# Side-chain replacements in a minibinder against an F5/8 type C domain-containing protein

A tryptophan on a strand, bordered by loops rich in acidic residues, marked the binding site on the target, an F5/8 type C domain-containing protein from the Terrabacteria group. All structures and outcomes described here were computed, and none came from a binding experiment.

Target sequence: MRESQTAVLERGAILHDQLATEPFEVAWADQARWFVQFLTPDDAEVTITVQVSPDGLTWVDHEITPRVVVADGMTTVPVSDLGHWIRLVLRRTGGSNPPLTRIYLTLKE

Starting sequence of the 69-residue minibinder: NELLKFHIRRALRRLKQAVSVRLRRQIERIHAENIARGNGNAEEIYDRERDFLLAVQDFFDRLIEIVAQ

A model of the two together, with the target as the first chain:
Amino acid sequence: MRESQTAVLERGAILHDQLATEPFEVAWADQARWFVQFLTPDDAEVTITVQVSPDGLTWVDHEITPRVVVADGMTTVPVSDLGHWIRLVLRRTGGSNPPLTRIYLTLKE
Amino acid sequence: NELLKFHIRRALRRLKQAVSVRLRRQIERIHAENIARGNGNAEEIYDRERDFLLAVQDFFDRLIEIVAQ
């Protein structure tokens, strides 16, 4: 029996300058995929960076190149080689109306 | 039975997640307070709290391993 999970890490937060999700434990999972949804659009650029940690305290960037998107609609980032703890960091530049943001993490054993 | 084992491991992972997040928040808050007030022992305290967090995580990992057997 293989486990899977969809977690809502951020249900709705205004992305002012930057946001980091709470650490999520992924040692049991083989595959992960983030979804970032901008519920209210903005013409800002958002840099999406995946980070990993051995303990949930000290973080480094995952090898995946950060994704730069316009703060509109939904985007996704697949991740392999997850380690033990994972989080997503969003940084906003520009724009006039900080977007209302939702973040999902999907995991598969 | 294998269905029971699956649900127990799942519950343990979710508890590990919840406990670890709460402890991390406390460790980071205390560290920030110690830095702000110039506590010379700030890094030693942080290291001890991190070691406790790792021990808690290891406790859950051992339970999950036992249930997997």

The binder met the target with two helices. Helix 1 ran from the target's Met1 and Glu3, past its Trp85 and along the loop spanning Glu22 to Trp28, offering basic side chains to the glutamates. Helix 2 lay against the target loop bearing Asp55 and Leu57 and also reached Trp85. At each step, a script made one or more replacements in the incumbent, the best design up to that point.

1. R13P/R25L altered two arginines in helix 1. Binder Arg13 had formed a salt bridge with target Glu3 and leaned on Trp28, while binder Arg25 had paired with target Glu22. The variant ranked far worse and was dropped. It could not be placed on the target with any confidence, leaving no new contacts to inspect. Proline lacks the backbone NH that a helix needs for hydrogen bonding, so it probably distorted helix 1, although the removal of both charges may also have mattered.

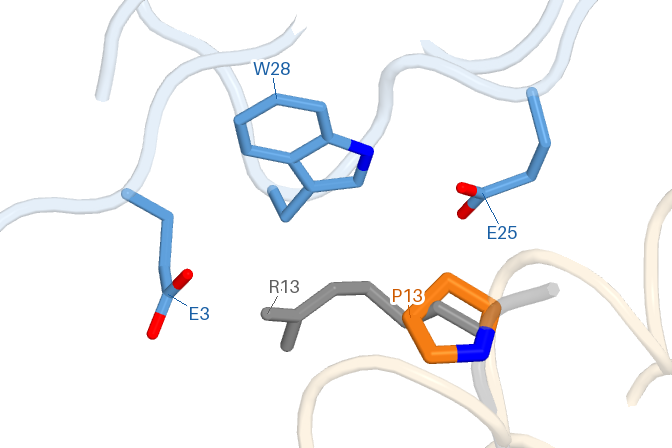
R13P is shown with target Glu3, Glu25 and Trp28, with the old side chain in gray, the new one in orange and the target's residues in blue. Only one of the repeated predictions is pictured each time, with dashes for its possible hydrogen bonds; the description keeps to bonds found in a majority of the models.

2. R13L/Q17D again replaced binder Arg13, the partner of target Glu3 and Trp28, along with binder Gln17, which had hydrogen-bonded to the target backbone at Pro23 and Glu25 and rested against Phe24. Predicted affinity decreased, and the incumbent stayed. The leucine kept only the Trp28 contact, while the aspartate lost the backbone bonds and put a negative charge beside target Glu25. Binder Lys16 also lost its hydrogen bond to target His84. These costs apparently outweighed gains elsewhere, including a salt bridge from binder Arg9 to target Glu109.

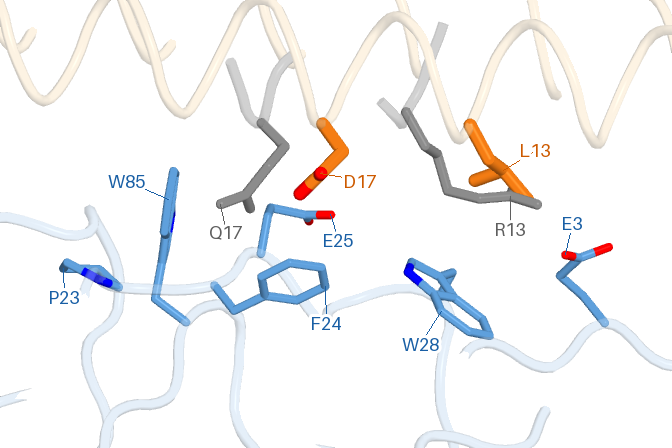
R13L and Q17D are shown with target Glu3, Pro23, Phe24, Glu25 and Trp28.

3. R13M changed only the binder arginine that bridged to target Glu3 and lay against Trp28. It was predicted to be deleterious and was not kept. Methionine touched both target residues but could not form the salt bridge, and a new pairing of binder Arg9 with target Glu109 did not make up the difference. A long greasy chain thus seemed insufficient here without the positive charge.

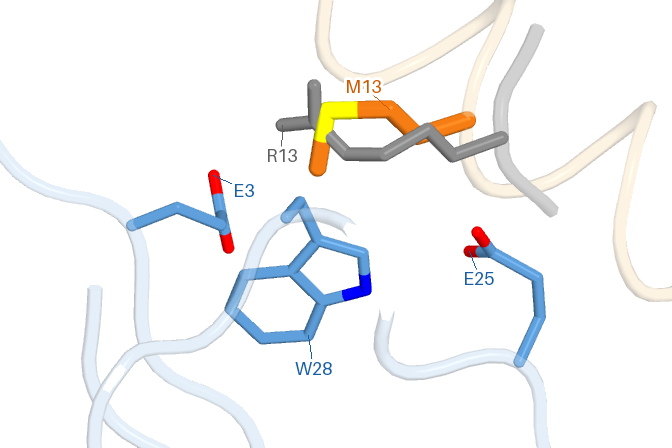
R13M is shown beside target Glu3, Glu25 and Trp28.

4. Q57Y fell in helix 2, where binder Gln57 had hydrogen-bonded to the backbone of target Asp55 and touched Trp85. The design ranked better and became the incumbent. Tyrosine preserved both interactions and added packing against Asp55, plausibly because its ring covered more surface while its hydroxyl could still serve the backbone. Elsewhere, binder Arg13 gained a salt bridge to target Glu109, and binder Val21 lost contact with target Glu22.

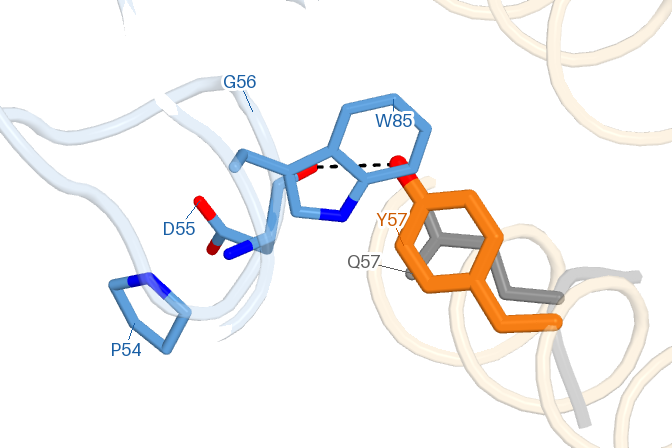
Q57Y is shown among target Pro54, Asp55, Gly56 and Trp85.

5. I27P replaced a helix 1 isoleucine that had only grazed target Leu57. The replacement was predicted to be strongly deleterious and was discarded. No reliable model of the complex emerged. Losing so marginal a contact would hardly explain this, so the likelier cause was disruption of the helix by proline, as suspected in step 1.

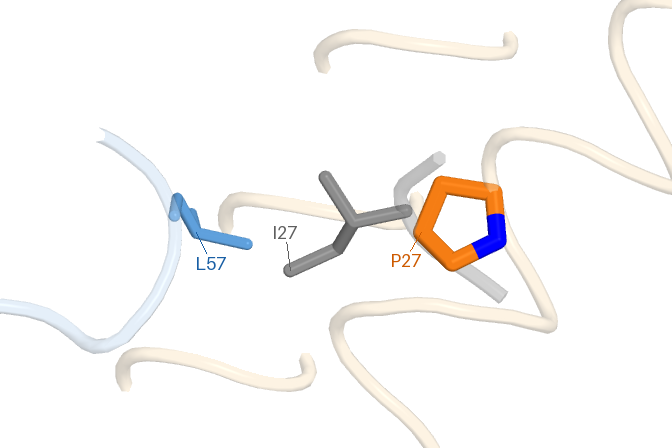
I27P is shown next to target Leu57.

6. R24I/Y57Q exchanged binder Arg24, which had lain across target Pro23, Gly56 and Leu57, and took the binder's Tyr57 away from target Asp55 and Trp85. Predicted affinity increased, and this variant took over as incumbent. Isoleucine covered the same target residues as arginine, and the restored glutamine resumed its original contacts. The design now differed from the start by R24I alone, which pointed to the isoleucine as the source of the gain. A compact hydrophobic side chain probably suited this nonpolar patch better than a flexible, charged one.

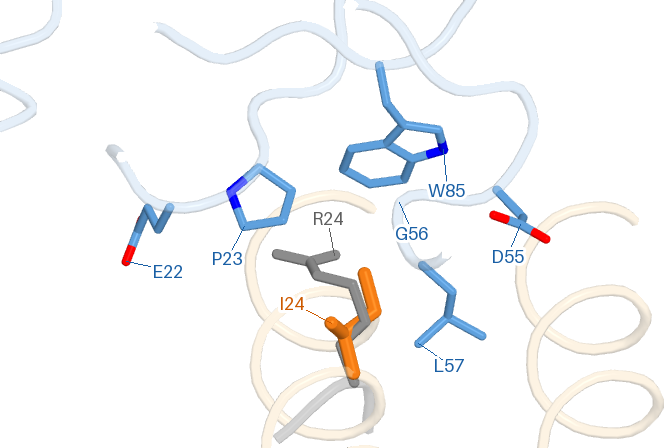
R24I is shown with target Glu22, Pro23, Gly56, Leu57 and Trp85.

7. E49L/Q57Y changed two positions in helix 2. Binder Glu49 had made no lasting contact with the target, and binder Gln57 had engaged the target's Asp55 backbone and Trp85. The pair was predicted to be beneficial, and both replacements were carried forward with Ile24. The leucine likewise found no stable partner. The tyrosine kept the backbone bond, nestled against target Asp55, His84 and Trp85, and added a hydrogen bond to Trp85. Binder Tyr46 also reached target Leu57, while binder Asp61 came near the like charge of target Glu25. Step 4 made the tyrosine the likelier contributor, but any effect of the leucine was not separated out.

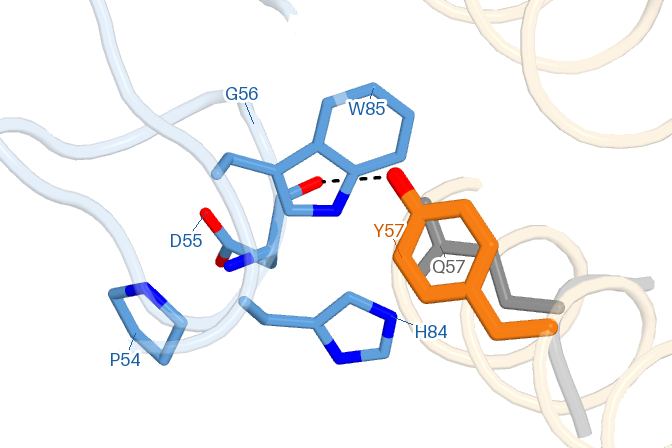
Q57Y is shown with target Pro54, Asp55, Gly56, His84 and Trp85.

8. F6H/Y46F swapped two of the binder's aromatic residues: Phe6, which had covered target Met1 and Glu3, and Tyr46, which had touched target Leu57. The ranking was essentially unchanged, so the incumbent remained. Each new ring kept its predecessor's partners, suggesting that neither position demanded one particular aromatic. Binder Arg14 lost the contacts with target Glu3 and Gln5 that it made in the incumbent, at no evident net cost.

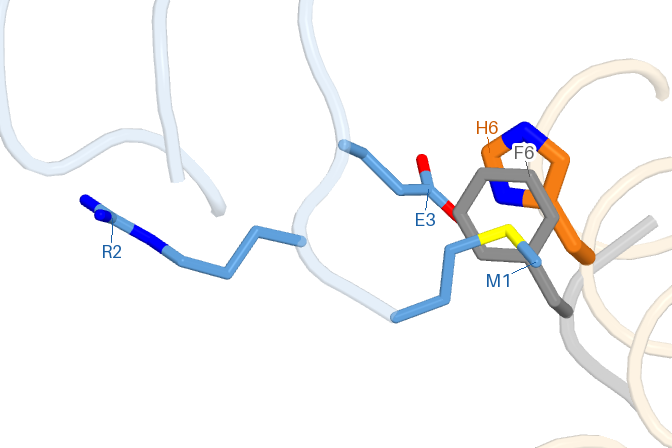
F6H is shown beside target Met1, Arg2 and Glu3.

9. I27V/Y46F trimmed binder Ile27 and Tyr46, which had converged on target Leu57 from different helices. This combination was predicted to be neutral and was not adopted. Both smaller side chains still reached Leu57, although binder Ile24 and Glu28 no longer did. Binder Tyr57 lost its hydrogen bond to target Trp85, while binder Arg10 gained a salt bridge to target Glu3. The shifts may have offset one another, or each may have mattered little.

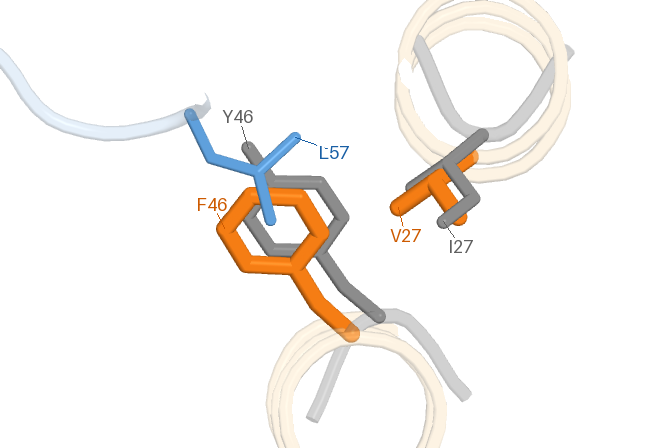
I27V and Y46F are shown with target Leu57.

10. R14K replaced binder Arg14, which had made a salt bridge with target Glu3 and had both hydrogen-bonded to and rested against Gln5. Predicted affinity held about steady, and the arginine was retained. Lysine merely brushed Gln5, but binder Arg10 picked up a salt bridge to target Glu3 and a hydrogen bond to the Ser4 backbone. This neighbor, one helical turn away, may have compensated.

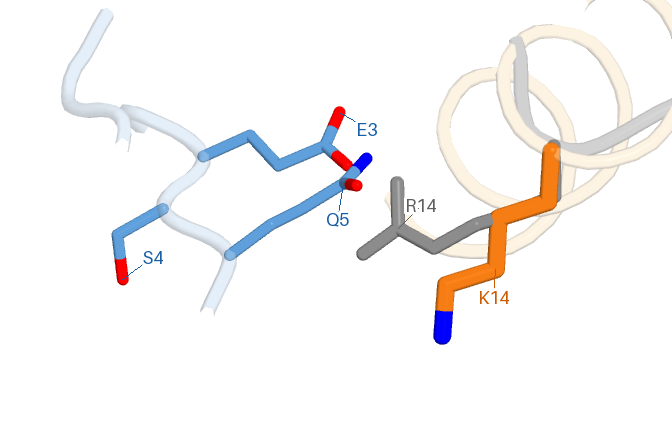
R14K is shown near target Glu3, Ser4 and Gln5.

11. L3M/K16I involved binder Leu3, which had touched target Met1, and binder Lys16, which had lain along target Glu25, formed a salt bridge with it and hydrogen-bonded to His84. The result ranked worse and was set aside. The new methionine maintained the Met1 contact, whereas the isoleucine made no persistent contact at all. Loss of the lysine's polar interactions was the most plausible cause, though the two replacements were not tried separately and binder Arg14 also lost its hydrogen bond to target Gln5.

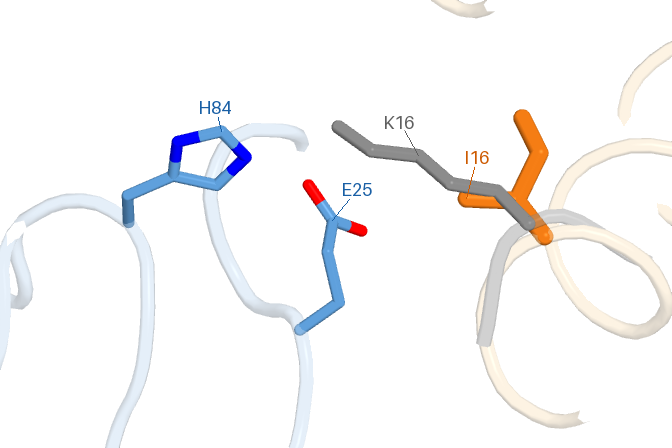
K16I is shown with target Glu25 and His84.

12. R14Y/I24H removed binder Arg14 from target Glu3 and Gln5, and binder Ile24 from the patch formed by target Pro23, Gly56, Leu57 and Trp85. Predicted affinity decreased, leaving the incumbent in place. The tyrosine only skimmed Gln5, and the histidine held on to the rest of the patch but lost Leu57. Since the Arg14 contacts had seemed dispensable in steps 8 and 10, a poorer fit of the more polar histidine was a reasonable inference, although a penalty from the bulky tyrosine could not be excluded.

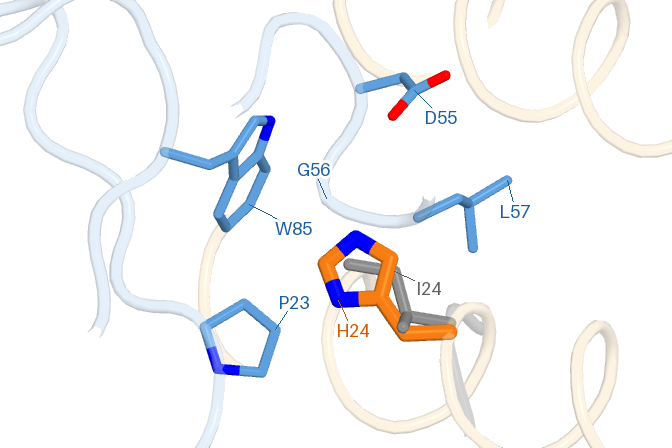
I24H is shown among target Pro23, Asp55, Gly56, Leu57 and Trp85.

13. E28V replaced binder Glu28, a helix 1 residue that had rested against target Leu57. The variant ranked about level with the incumbent and was not taken up. Valine made only glancing contact with Leu57, which suggested that the glutamate's packing had contributed little. Binder Arg14 lost its hydrogen bond to target Gln5, and binder Asp61 was no longer close to target Glu25.

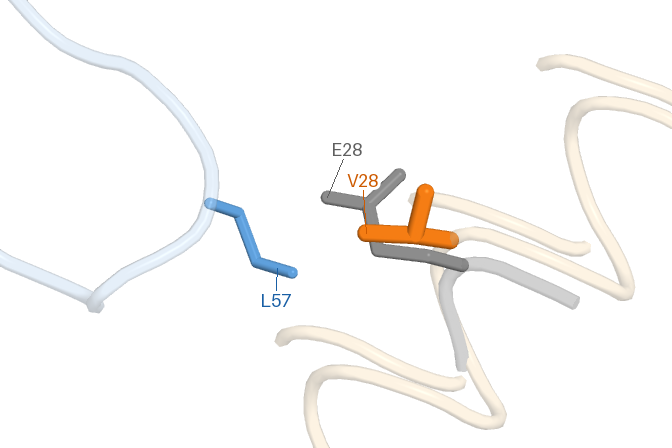
E28V is shown beside target Leu57.

14. K16L/E28Q revisited binder Lys16, the partner of target Glu25 and His84, and binder Glu28, the neighbor of target Leu57. Together the replacements were predicted to be deleterious, and neither was kept. Glutamine preserved the Leu57 contact. The new leucine still touched Glu25 but offered neither the salt bridge nor the bond to His84, and binder Leu54 lost contact with target Asp55. Taken with step 11 and the tolerance seen in step 13, this argued that position 16 needed its charged amino group more than its bulk.

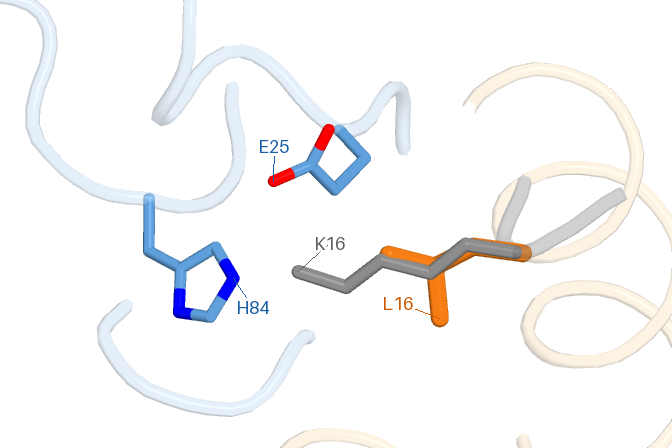
K16L is shown next to target Glu25 and His84.

15. R9K/Y46H changed binder Arg9, which had scarcely reached target Met1, and binder Tyr46, which had leaned on target Leu57. The effect was predicted to be neutral, and the incumbent stood. Lysine made a faint contact with target Glu109, while histidine stayed against Leu57. Position 9 appeared peripheral, and position 46 again seemed to accept a different ring.

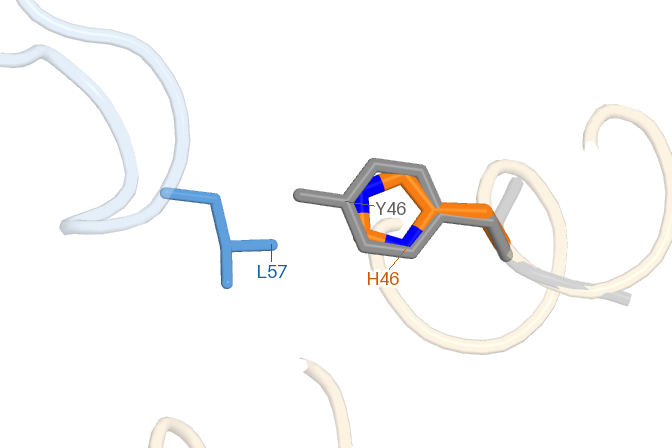
Y46H is shown with target Leu57.

16. R25V/I27M replaced binder Arg25, which had formed a salt bridge with target Glu22, and binder Ile27, which had sat against target Leu57. The design ranked worse and was rejected. Valine had no regular contact with the target. Methionine still met Leu57, though binder Glu28 ceased to. The missing salt bridge was the simplest explanation, but the longer methionine may have shared the blame.

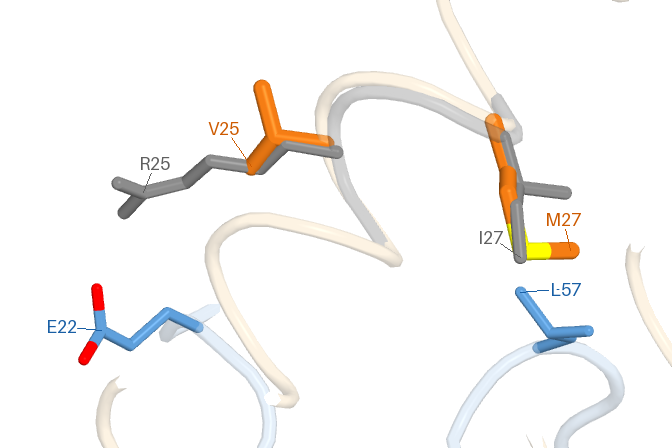
R25V and I27M are shown with target Glu22 and Leu57.

17. R10K replaced binder Arg10, which had lain against target Glu3 without a steady salt bridge. Predicted affinity was about the same, and the incumbent was kept. Lysine made the same contact, so either long, basic side chain seemed adequate. Binder Asp61 again ended up away from target Glu25, with no evident benefit.

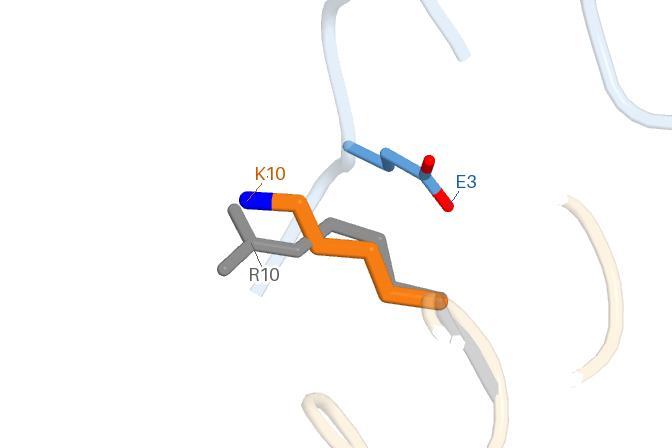
R10K is shown beside target Glu3.

The best design overall was the one from step 7, which carried R24I/E49L/Q57Y. It ranked far better than the starting design, and its interface was predicted with confidence.

Final sequence: NELLKFHIRRALRRLKQAVSVRLIRQIERIHAENIARGNGNAEEIYDRLRDFLLAVYDFFDRLIEIVAQ

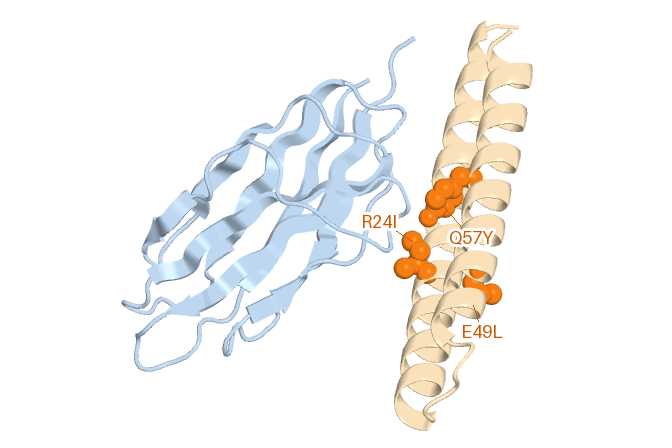
The whole final complex is shown with the target in pale blue, the binder in pale orange and the side chains that differ from the start as orange spheres.

Against this target, the predictions favored close packing around Trp85 and Leu57. At binder position 24 they preferred a compact hydrophobic residue, isoleucine, over target Pro23, Gly56, Leu57 and Trp85. At binder position 57 they preferred tyrosine, which combined a broad ring against target Asp55, His84 and Trp85 with a hydrogen bond to the Asp55 backbone. The binder's Leu49 came along without a demonstrated role.

Along helix 1, the predictions favored positive charge facing the target's glutamates. The clearest case was binder Arg13 opposite target Glu3 and Glu109. Paired replacements also supported keeping binder Lys16 for target Glu25 and His84, binder Arg25 for target Glu22, and the neutral amide of binder Gln17 for the backbone of the same loop. Binder positions 6, 9, 10, 14, 27, 28 and 46 tolerated some mostly conservative changes without gain. What the predictions disfavored was proline within helix 1, nonpolar residues in place of the salt bridges at positions 13, 16 and 25, and, less certainly, an acid at position 17 or a polar ring at position 24.